The target is holo-[acyl-carrier-protein] synthase from a Deltaproteobacteria bacterium.

Target sequence: MKTSNGVCSTGIDIVYIPRLVKYINDEAFLDRLLTDVEREYIFTKKIPYKHLAGRFAAKEAVMKALGTGWDKGIGWRDIEVINTPDGRPAVRLHSKAKDIVQSKNIFLSISYAKDIAVACAVLEGANELSHSNPCL

Starting nanobody, numbered sequentially along the chain: EVQLVESGGGLVQAGGSLRLSCVASGIDVSTSSLAWYRQPPGNERDWVATITIRATYYADSVKGRFTVSRDNAKNTLYLQMNSLEPEDTATYYCWDMAHSIWGQGTLVTVSS

The two are predicted to dock like this:
């Protein structure tokens, strides 16, 4: 029997950072988008709206990799971006988003250049390649 | 159009207290995300504290010693600094996130 891990899907999103500056004072927007952990991360950074844009791009990239829609019972807060001690971004899923992924892995990368935030998400499955699609 | 003016800096002995003010115009302090930063002599500008509508956040080095507050009637942000140490010596700035506007700064010198 042969088992391996493989890429199920990918997602990428690009955000123009200045678009999000005006939302830094919009508590309804922030509450819908961010968990308390994410708020603390962003607002303790030197340039908070840069990291707000990074979180926004990351959640969009993850949603694209999952292949669902924001209107399918998955909220922005259900895709939580955290940082490991070495500063790398990682994804913590909640509620329905967690149920969809189950035992699969999501990997996340976020990068910045000038006024752009870019995020890439990779969904990886524990592969039992079969007639059914284990990645969906 | 947006202007921030810091004041209240000066010379203080270690262990002492000082309150900085940031008077704002062109924005409403009660609904703005604002921050305090400091620049020690010969060093980069460091984050000190942030106040949003919902919460206040502090750098680890100042937690328990510094407090941010607002006076909405005066459209003013305050930084209360207690138990001051020589390493708190810096020029202190307030910053308006939404407009990316800095004040001119106010110098705090803590003598040993």
């Amino acid at each position: 029997m042969k088992t391996s891990n493989g890429v199920c899907s990918t997602g990428i999103d690009i955000v123009y950072i200045p678009r999000l500056v005006k939302y830094i004072n919009d508590e309804a927007f922030l509450d819908r988008l961010l968990t308390d952990v994410e708020r603390e991360y962003i607002f303790t950074k030197k340039i908070p709206y840069k990291h707000l844009a990074g979180r926004f791009a990351a959640k969009e990239a993850v949603m694209k990799a999952l292949g669902t829609g924001w209107d399918k019972g998955i909220g922005w807060r259900d895709i939580e971006v955290i940082n490991t001690p070495d500063g790398r971004p990682a994804v913590r899923l909640h509620s329905k988003a967690k149920d969809i992924v189950q035992s699969k892995n999501i990997f996340l990368s976020i990068s910045y250049a000038k006024d752009i935030a870019v995020a890439c998400a990779v969904l990886e499955g524990a592969n039992e390649l079969s007639h059914s699609n284990p990645c969906l | 159009e947006v202007q921030l003016v810091e004041s209240g800096g000066g010379l203080v002995q270690a262990g002492g207290s000082l309150r900085l003010s940031c008077v704002a115009s062109g924005i409403d302090v009660s609904t703005s995300s604002l921050a305090w930063y400091r620049q020690p002599p010969g060093n980069e500008r460091d984050w000190v504290a942030t106040i949003t509508i919902r919460a206040t956040y502090y750098a680890d080095s100042v937690k328990g010693r510094f407090t941010v507050s607002r006076d909405n009637a005066k459209n003013t942000l305050y930084l209360q600094m207690n138990s001051l140490e020589p390493e708190d010596t810096a020029t202190y700035y307030c910053w308006d996130m939404a407009h990316s506007i800095w004040g001119q700064g106010t110098l705090v010198t803590v003598s040993s």

All structures and binding effects described here were computed, and none was measured.

## Candidate 1

With Y57->W + A98->F, predicted affinity was far lower than for the starting design. The binder's Y57, in CDR2, had rested against target helix residues E40, F43 and T44, while A98 in CDR3 had only grazed target V21, I24 and N25. Both replacements added bulk and may have crowded the interface, but no reliable binding pose emerged to show this. The starting design remained the current lead.

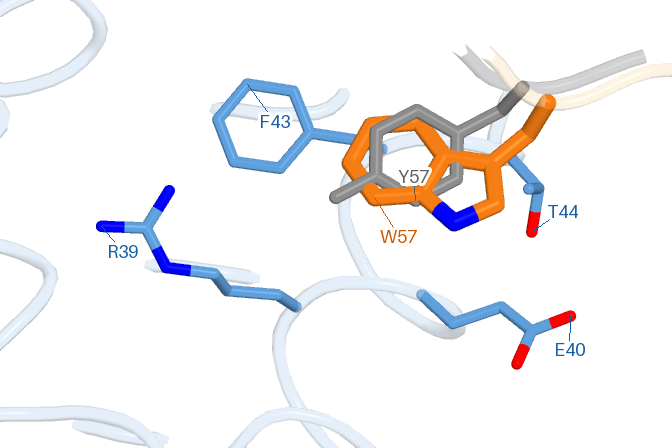
Y57->W beside target R39, E40, F43 and T44, with the old side chain in gray, the new one in orange and target residues in blue. These views use one predicted model apiece and draw its polar contacts as dashes; the description keeps to bonds found in a majority of the models.

## Candidate 2

S100->Q was favored by the calculation. The short CDR3 serine had scarcely reached target Y49, whereas glutamine lay against that tyrosine and hydrogen-bonded to it. A longer side chain with a polar tip probably suited this spot because it could span the gap. The gain came even though binder T50 lost its packing and backbone hydrogen bond with target F43. This candidate became the current lead.

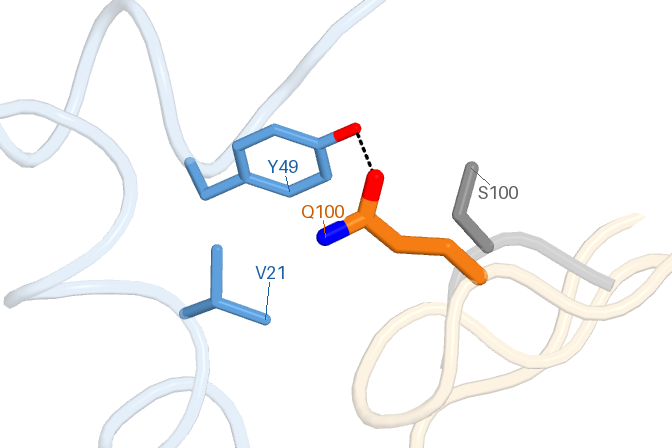
S100->Q with target V21 and Y49.

## Candidate 3

T31->K + Y57->K was expected to be a much weaker binder than the current lead. T31 in CDR1 had made only slight contact with target N25, but Y57 had covered target E40, F43 and T44. Lysine at 57 gave up the flat ring and added positive charge in the neighborhood of target R39, either of which could have hurt. The complex could not be modelled with confidence, and neither mutation was kept.

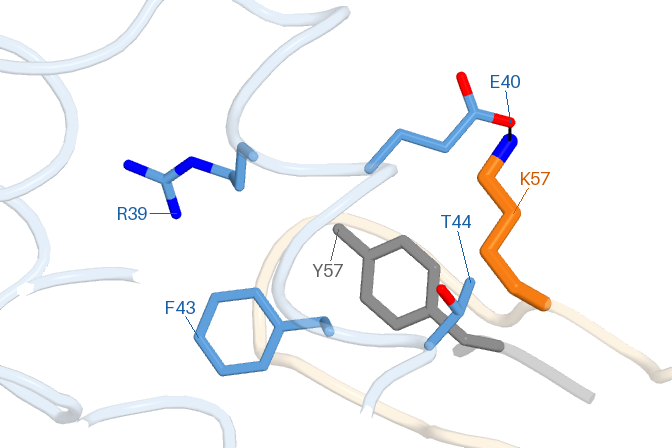
Y57->K with target R39, E40, F43 and T44.

## Candidate 4

S33->T + Y57->W was strongly disfavored by the calculation. In CDR1, threonine preserved the serine's hydrogen bonds to target N25 and to the backbone of target I24. W57 stayed against target F43 and T44 but no longer packed with E40, while binder M97 gained contact with target Y49. These modest changes did not explain so large a drop, and the current lead stood.

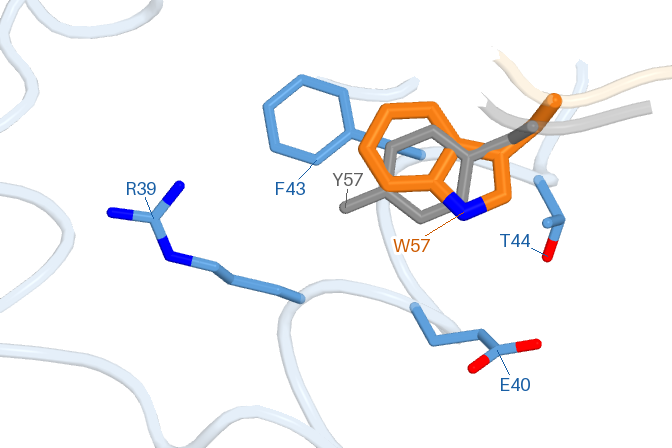
Y57->W alongside target R39, E40, F43 and T44.

## Candidate 5

The candidate carrying R54->L + Y57->F was predicted to bind far more weakly. R54 in CDR2 had formed salt bridges with target D31 and D36, although it also lay against the like-charged target R39. Leucine could not pair with those acids, and phenylalanine at 57 kept the ring but dropped its hydroxyl. Losing the charge was a plausible cause, but no dependable pose was found and the mutations could not be separated. Both were discarded.

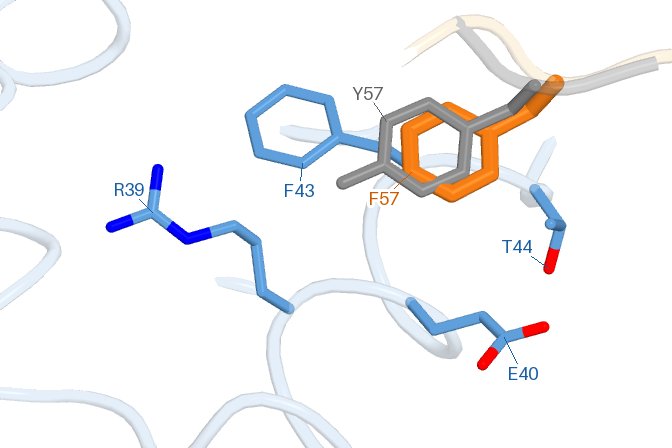
Y57->F near target R39, E40, F43 and T44.

## Candidate 6

S30->R + S32->N, both in CDR1, was superior by the score. S32 had only brushed target N25, and the longer asparagine hydrogen-bonded to it, as amides readily do with each other. Position 30 had no consistent target contact before or after.

Nearby, binder I53 settled against target N25, and binder R54 exchanged its salt bridge with target D36 for one with E27. Binder S33 lost its hydrogen bond to the target I24 backbone. N32 offered the more visible explanation, but a contribution from R30 could not be excluded. Both mutations entered the current lead, joining Q100.

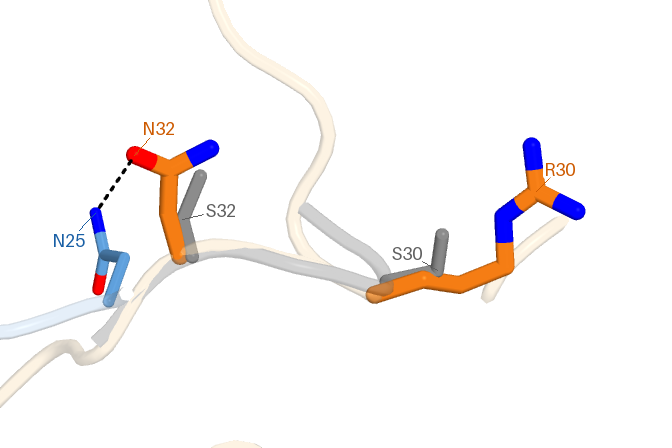
S30->R + S32->N with target N25.

## Candidate 7

Predicted affinity was lower with N32->Y + M97->Y. Y32 leaned on target N25 without the asparagine's hydrogen bond. In CDR3, M97 had fitted against the hydrophobic target residues I24, F43 and P48. Tyrosine kept P48, reached target K46 and hydrogen-bonded to the F43 backbone, but gave up the packing with I24 and F43.

Among other shifts, binder W95 gained contacts with target K46 and binder R54 regained target D36, while binder I53 left target N25 and binder Y57 left target T44. A rigid ring may have fitted the hydrophobic patch less well than flexible methionine, though the change at 32 could also have been responsible. The current lead was unchanged.

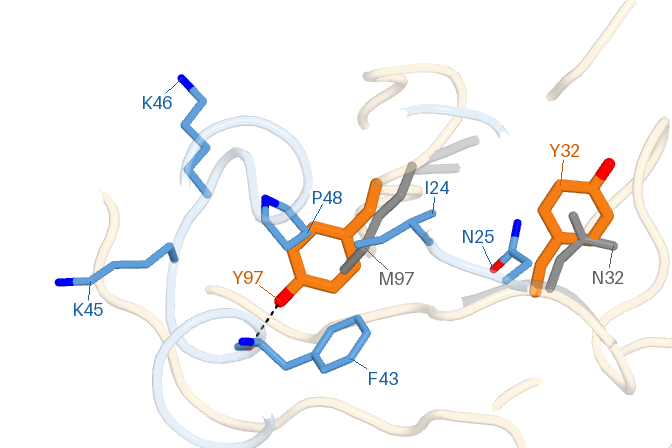
N32->Y + M97->Y with target I24, N25, F43, K46 and P48.

## Candidate 8

T52->I + M97->Y was far inferior by the score and was dropped. In the current lead, T52 in CDR2 and M97 both lay against target F43, with M97 also touching target I24 and P48. Enlarging both may have left too little room around the phenylalanine. This remained a guess, because the calculation gave no trustworthy placement of the binder.

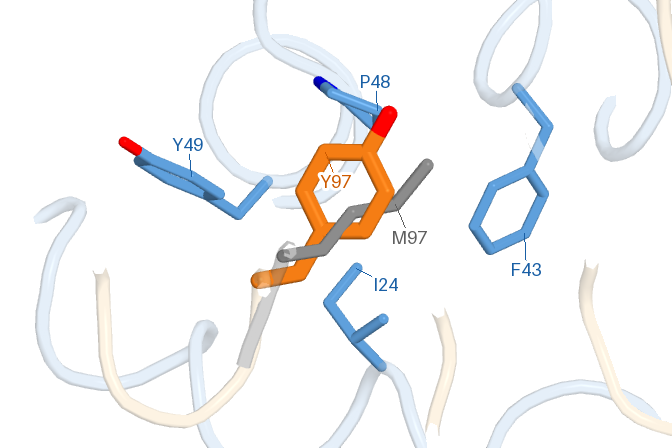
M97->Y with target I24, F43, P48 and Y49.

## Candidate 9

N32->S + S33->I was expected to be a much weaker binder. Serine at 32 fell back to a marginal contact with target N25. I33 gained packing with target I24 and F43 and kept its backbone hydrogen bond to N25, but had no hydroxyl for the side-chain bond. Binder I53 also lost contact with N25. The added hydrophobic surface apparently did not make up for stripping polar partners from this asparagine, and the current lead was retained.

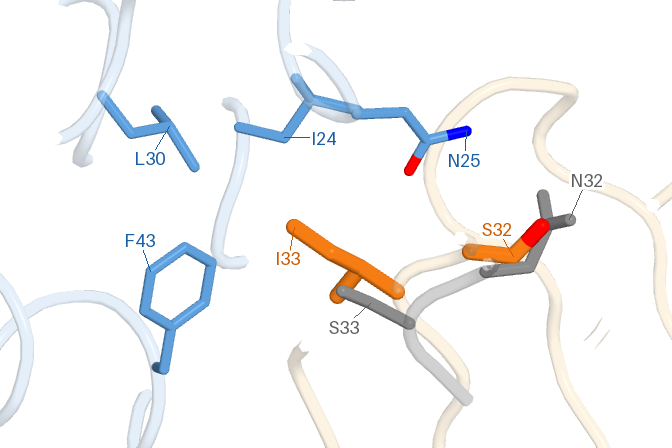
N32->S + S33->I with target I24, N25, L30 and F43.

## Candidate 10

The calculation strongly disfavored N32->I + R54->N. Isoleucine touched target N25 but could not replace the side-chain hydrogen bond of N32. N54 hydrogen-bonded to target E27 and stayed against it, yet the arginine's salt bridges with target E27 and D31 were gone. Removing the repulsion from target R39 did not rescue the candidate. The result suggested that this acidic patch preferred a charged partner, although the loss at 32 could have contributed. Neither mutation was carried forward.

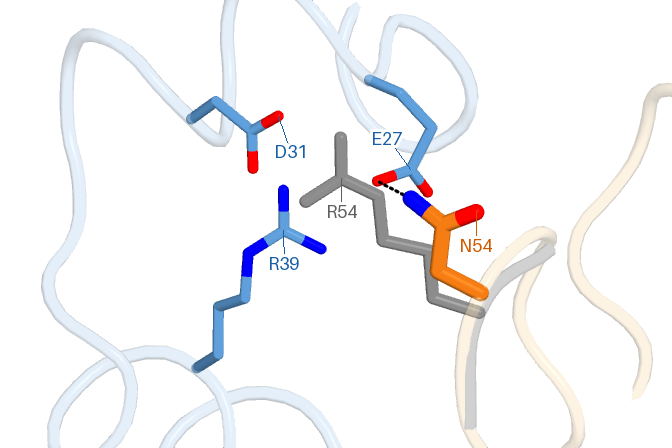
R54->N with target E27, D31 and R39.

## Candidate 11

N32->S + Q100->S, which restored the starting serines, was predicted to bind more weakly than the current lead. S32 hardly reached target N25, and S100 hardly reached target Y49, so the hydrogen bond at each site disappeared. Binder S33 recovered its bond to the target I24 backbone, while binder I53 lost contact with N25. The outcome supported the idea that these positions needed the reach of an amide side chain, and N32 and Q100 stayed.

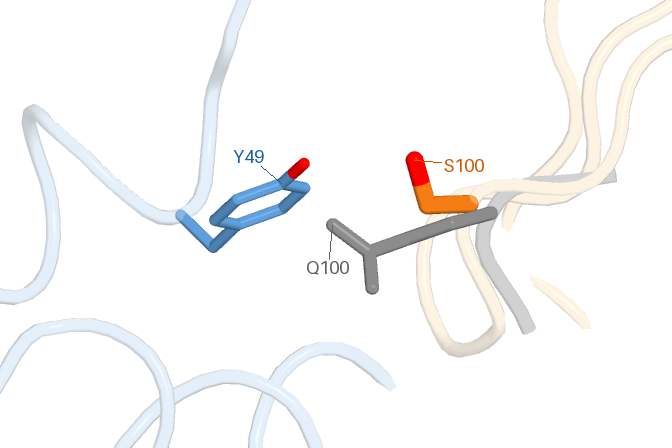
Q100->S with target Y49.

## Candidate 12

Y57->G alone gave a far lower predicted affinity. Where tyrosine had covered target E40, F43 and T44, glycine kept only a faint contact with T44. The effects spread: binder I53, W95 and Q100 lost their packing with target N25, P48 and Y49, respectively, although binder W47 gained contact with target K46. This single mutation showed that the prediction depended heavily on Y57, probably because its ring helped seat the whole binder against the helix. The current lead kept its tyrosine.

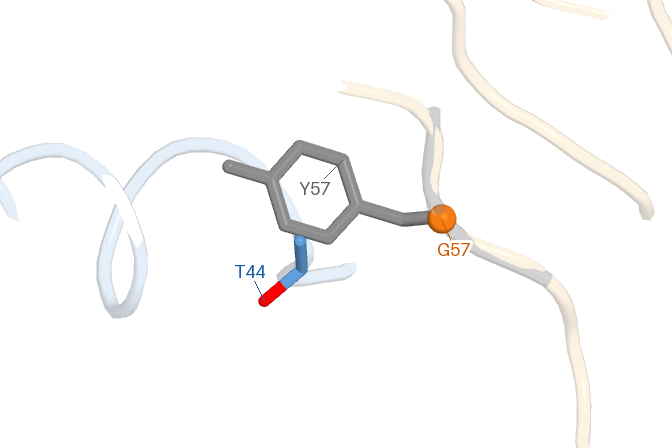
Y57->G with target T44, with the old binder laid onto the new pose.

## Candidate 13

I53->V + Y57->W was inferior by the score. The shorter valine in CDR2 stayed against target E27 but no longer reached target N25. Tryptophan retained target E40, F43 and T44 and extended to R39. Broader coverage thus did not ensure a better result, though the cost could have come from either position. The current lead did not change.

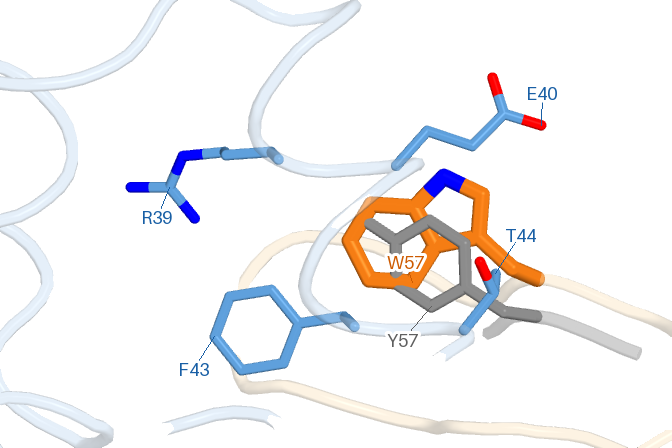
Y57->W against target R39, E40, F43 and T44.

## Candidate 14

I53->S + A55->R, both in CDR2, was predicted to bind more tightly. Isoleucine had offered only nonpolar contact to target N25 and E27. Serine let go of N25 but hydrogen-bonded to E27 through both side chain and backbone, and binder T52 also gained a bond to that glutamate. A55 had lacked any lasting target contact, whereas arginine formed salt bridges with target D31 and D36, despite lying against the positive target R39.

Elsewhere, binder W95 moved from target P48 to K46, gaining a bond to its backbone as binder R45 lost one, and binder Y57 lost contact with target T44. Both mutations plausibly matched the loop better to the acidic surface, but neither was tested alone. This candidate became the current lead.

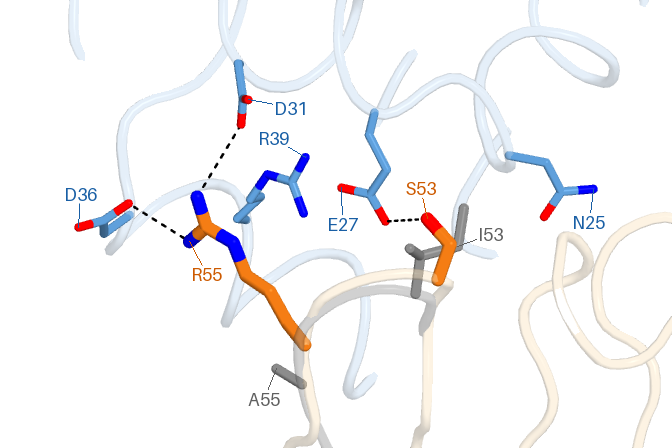
I53->S + A55->R with target N25, E27, D31, D36 and R39.

## Candidate 15

With T52->L + R55->Y, the candidate was expected to be a weaker binder. Leucine kept contact with target F43 and added R39, but lost the threonine's hydrogen bond to target E27. Y55 replaced the repulsion from R39 with a hydrogen bond, at the price of the salt bridges with target D31 and D36.

Binder N32 also lost its bond to target N25, and binder S53 loosened its hold on E27, although binder S33 and Y57 gained contacts. Pairing with the acids seemed to matter more than accommodating R39. The candidate was set aside.

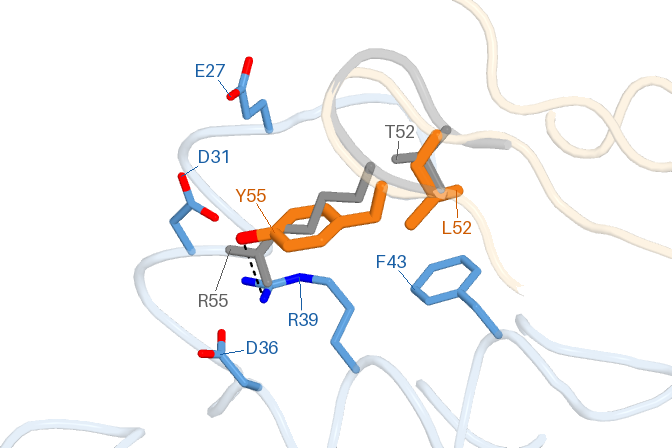
T52->L + R55->Y with target E27, D31, D36, R39 and F43.

## Candidate 16

T52->S + M97->F was strongly disfavored by the calculation. Serine kept the hydrogen bond to target E27 but, lacking threonine's methyl group, no longer packed with target F43. F97 stayed on target P48 and exchanged F43 for Y49. Both positions had therefore withdrawn from F43, a likely reason for the drop, and the current lead stood.

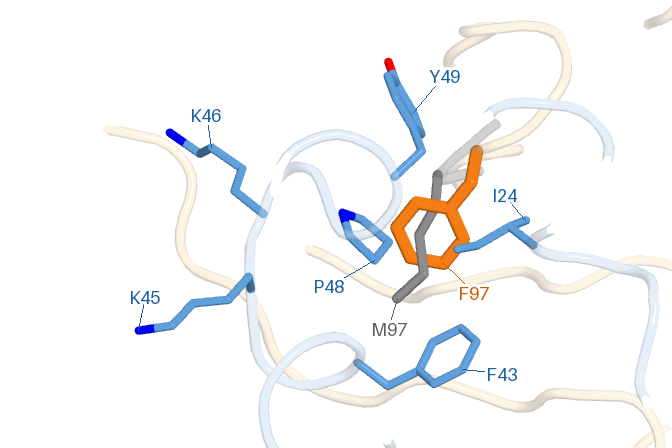
M97->F with target I24, F43, K46, P48 and Y49.

## The final design and what the target favors

The best design overall was candidate 14, carrying S30->R + S32->N + I53->S + A55->R + S100->Q. It was far superior to the starting design by the score, and its interface was predicted with moderate confidence.

Final sequence: EVQLVESGGGLVQAGGSLRLSCVASGIDVRTNSLAWYRQPPGNERDWVATITSRRTYYADSVKGRFTVSRDNAKNTLYLQMNSLEPEDTATYYCWDMAHQIWGQGTLVTVSS

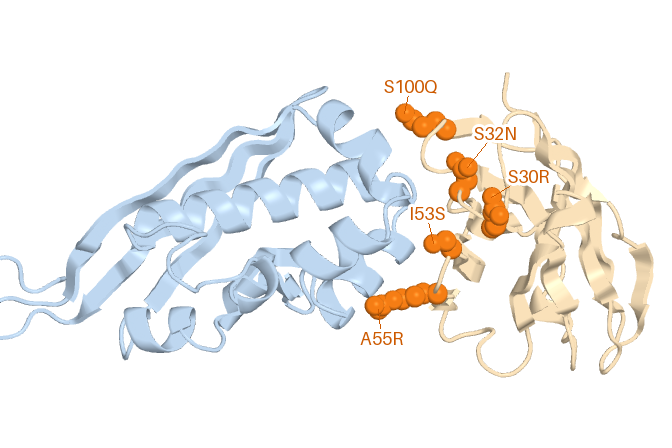
The whole final complex, with the target in pale blue, the binder in pale orange and the side chains that differ from the start as orange spheres.

The predictions favored a binder that covered target F43 and met the surrounding polar residues with matching chemistry. Around F43, the preferred binder residues were tyrosine at 57, threonine at 52 and flexible methionine at 97, with T50 alongside. The framework residues Y37, W47 and W102, together with W95 in CDR3, held target T44 and K46, but were never varied.

For target E27, D31 and D36, the calculation favored hydroxyl side chains at binder positions 52 and 53 and arginines at 54 and 55, even with target R39 close by. Target N25 was best served by binder N32 and S33, and target Y49 by the long amide of binder Q100. Binder R30 had no evident role at the interface.

The predictions argued against replacing Y57, placing an aromatic ring at 97, removing the charge at 54 or 55, or trading hydrogen bonds at 32, 33 and 52 for hydrophobic bulk. Only S100->Q and Y57->G were tested singly, so the other preferences remained inferences from paired mutations.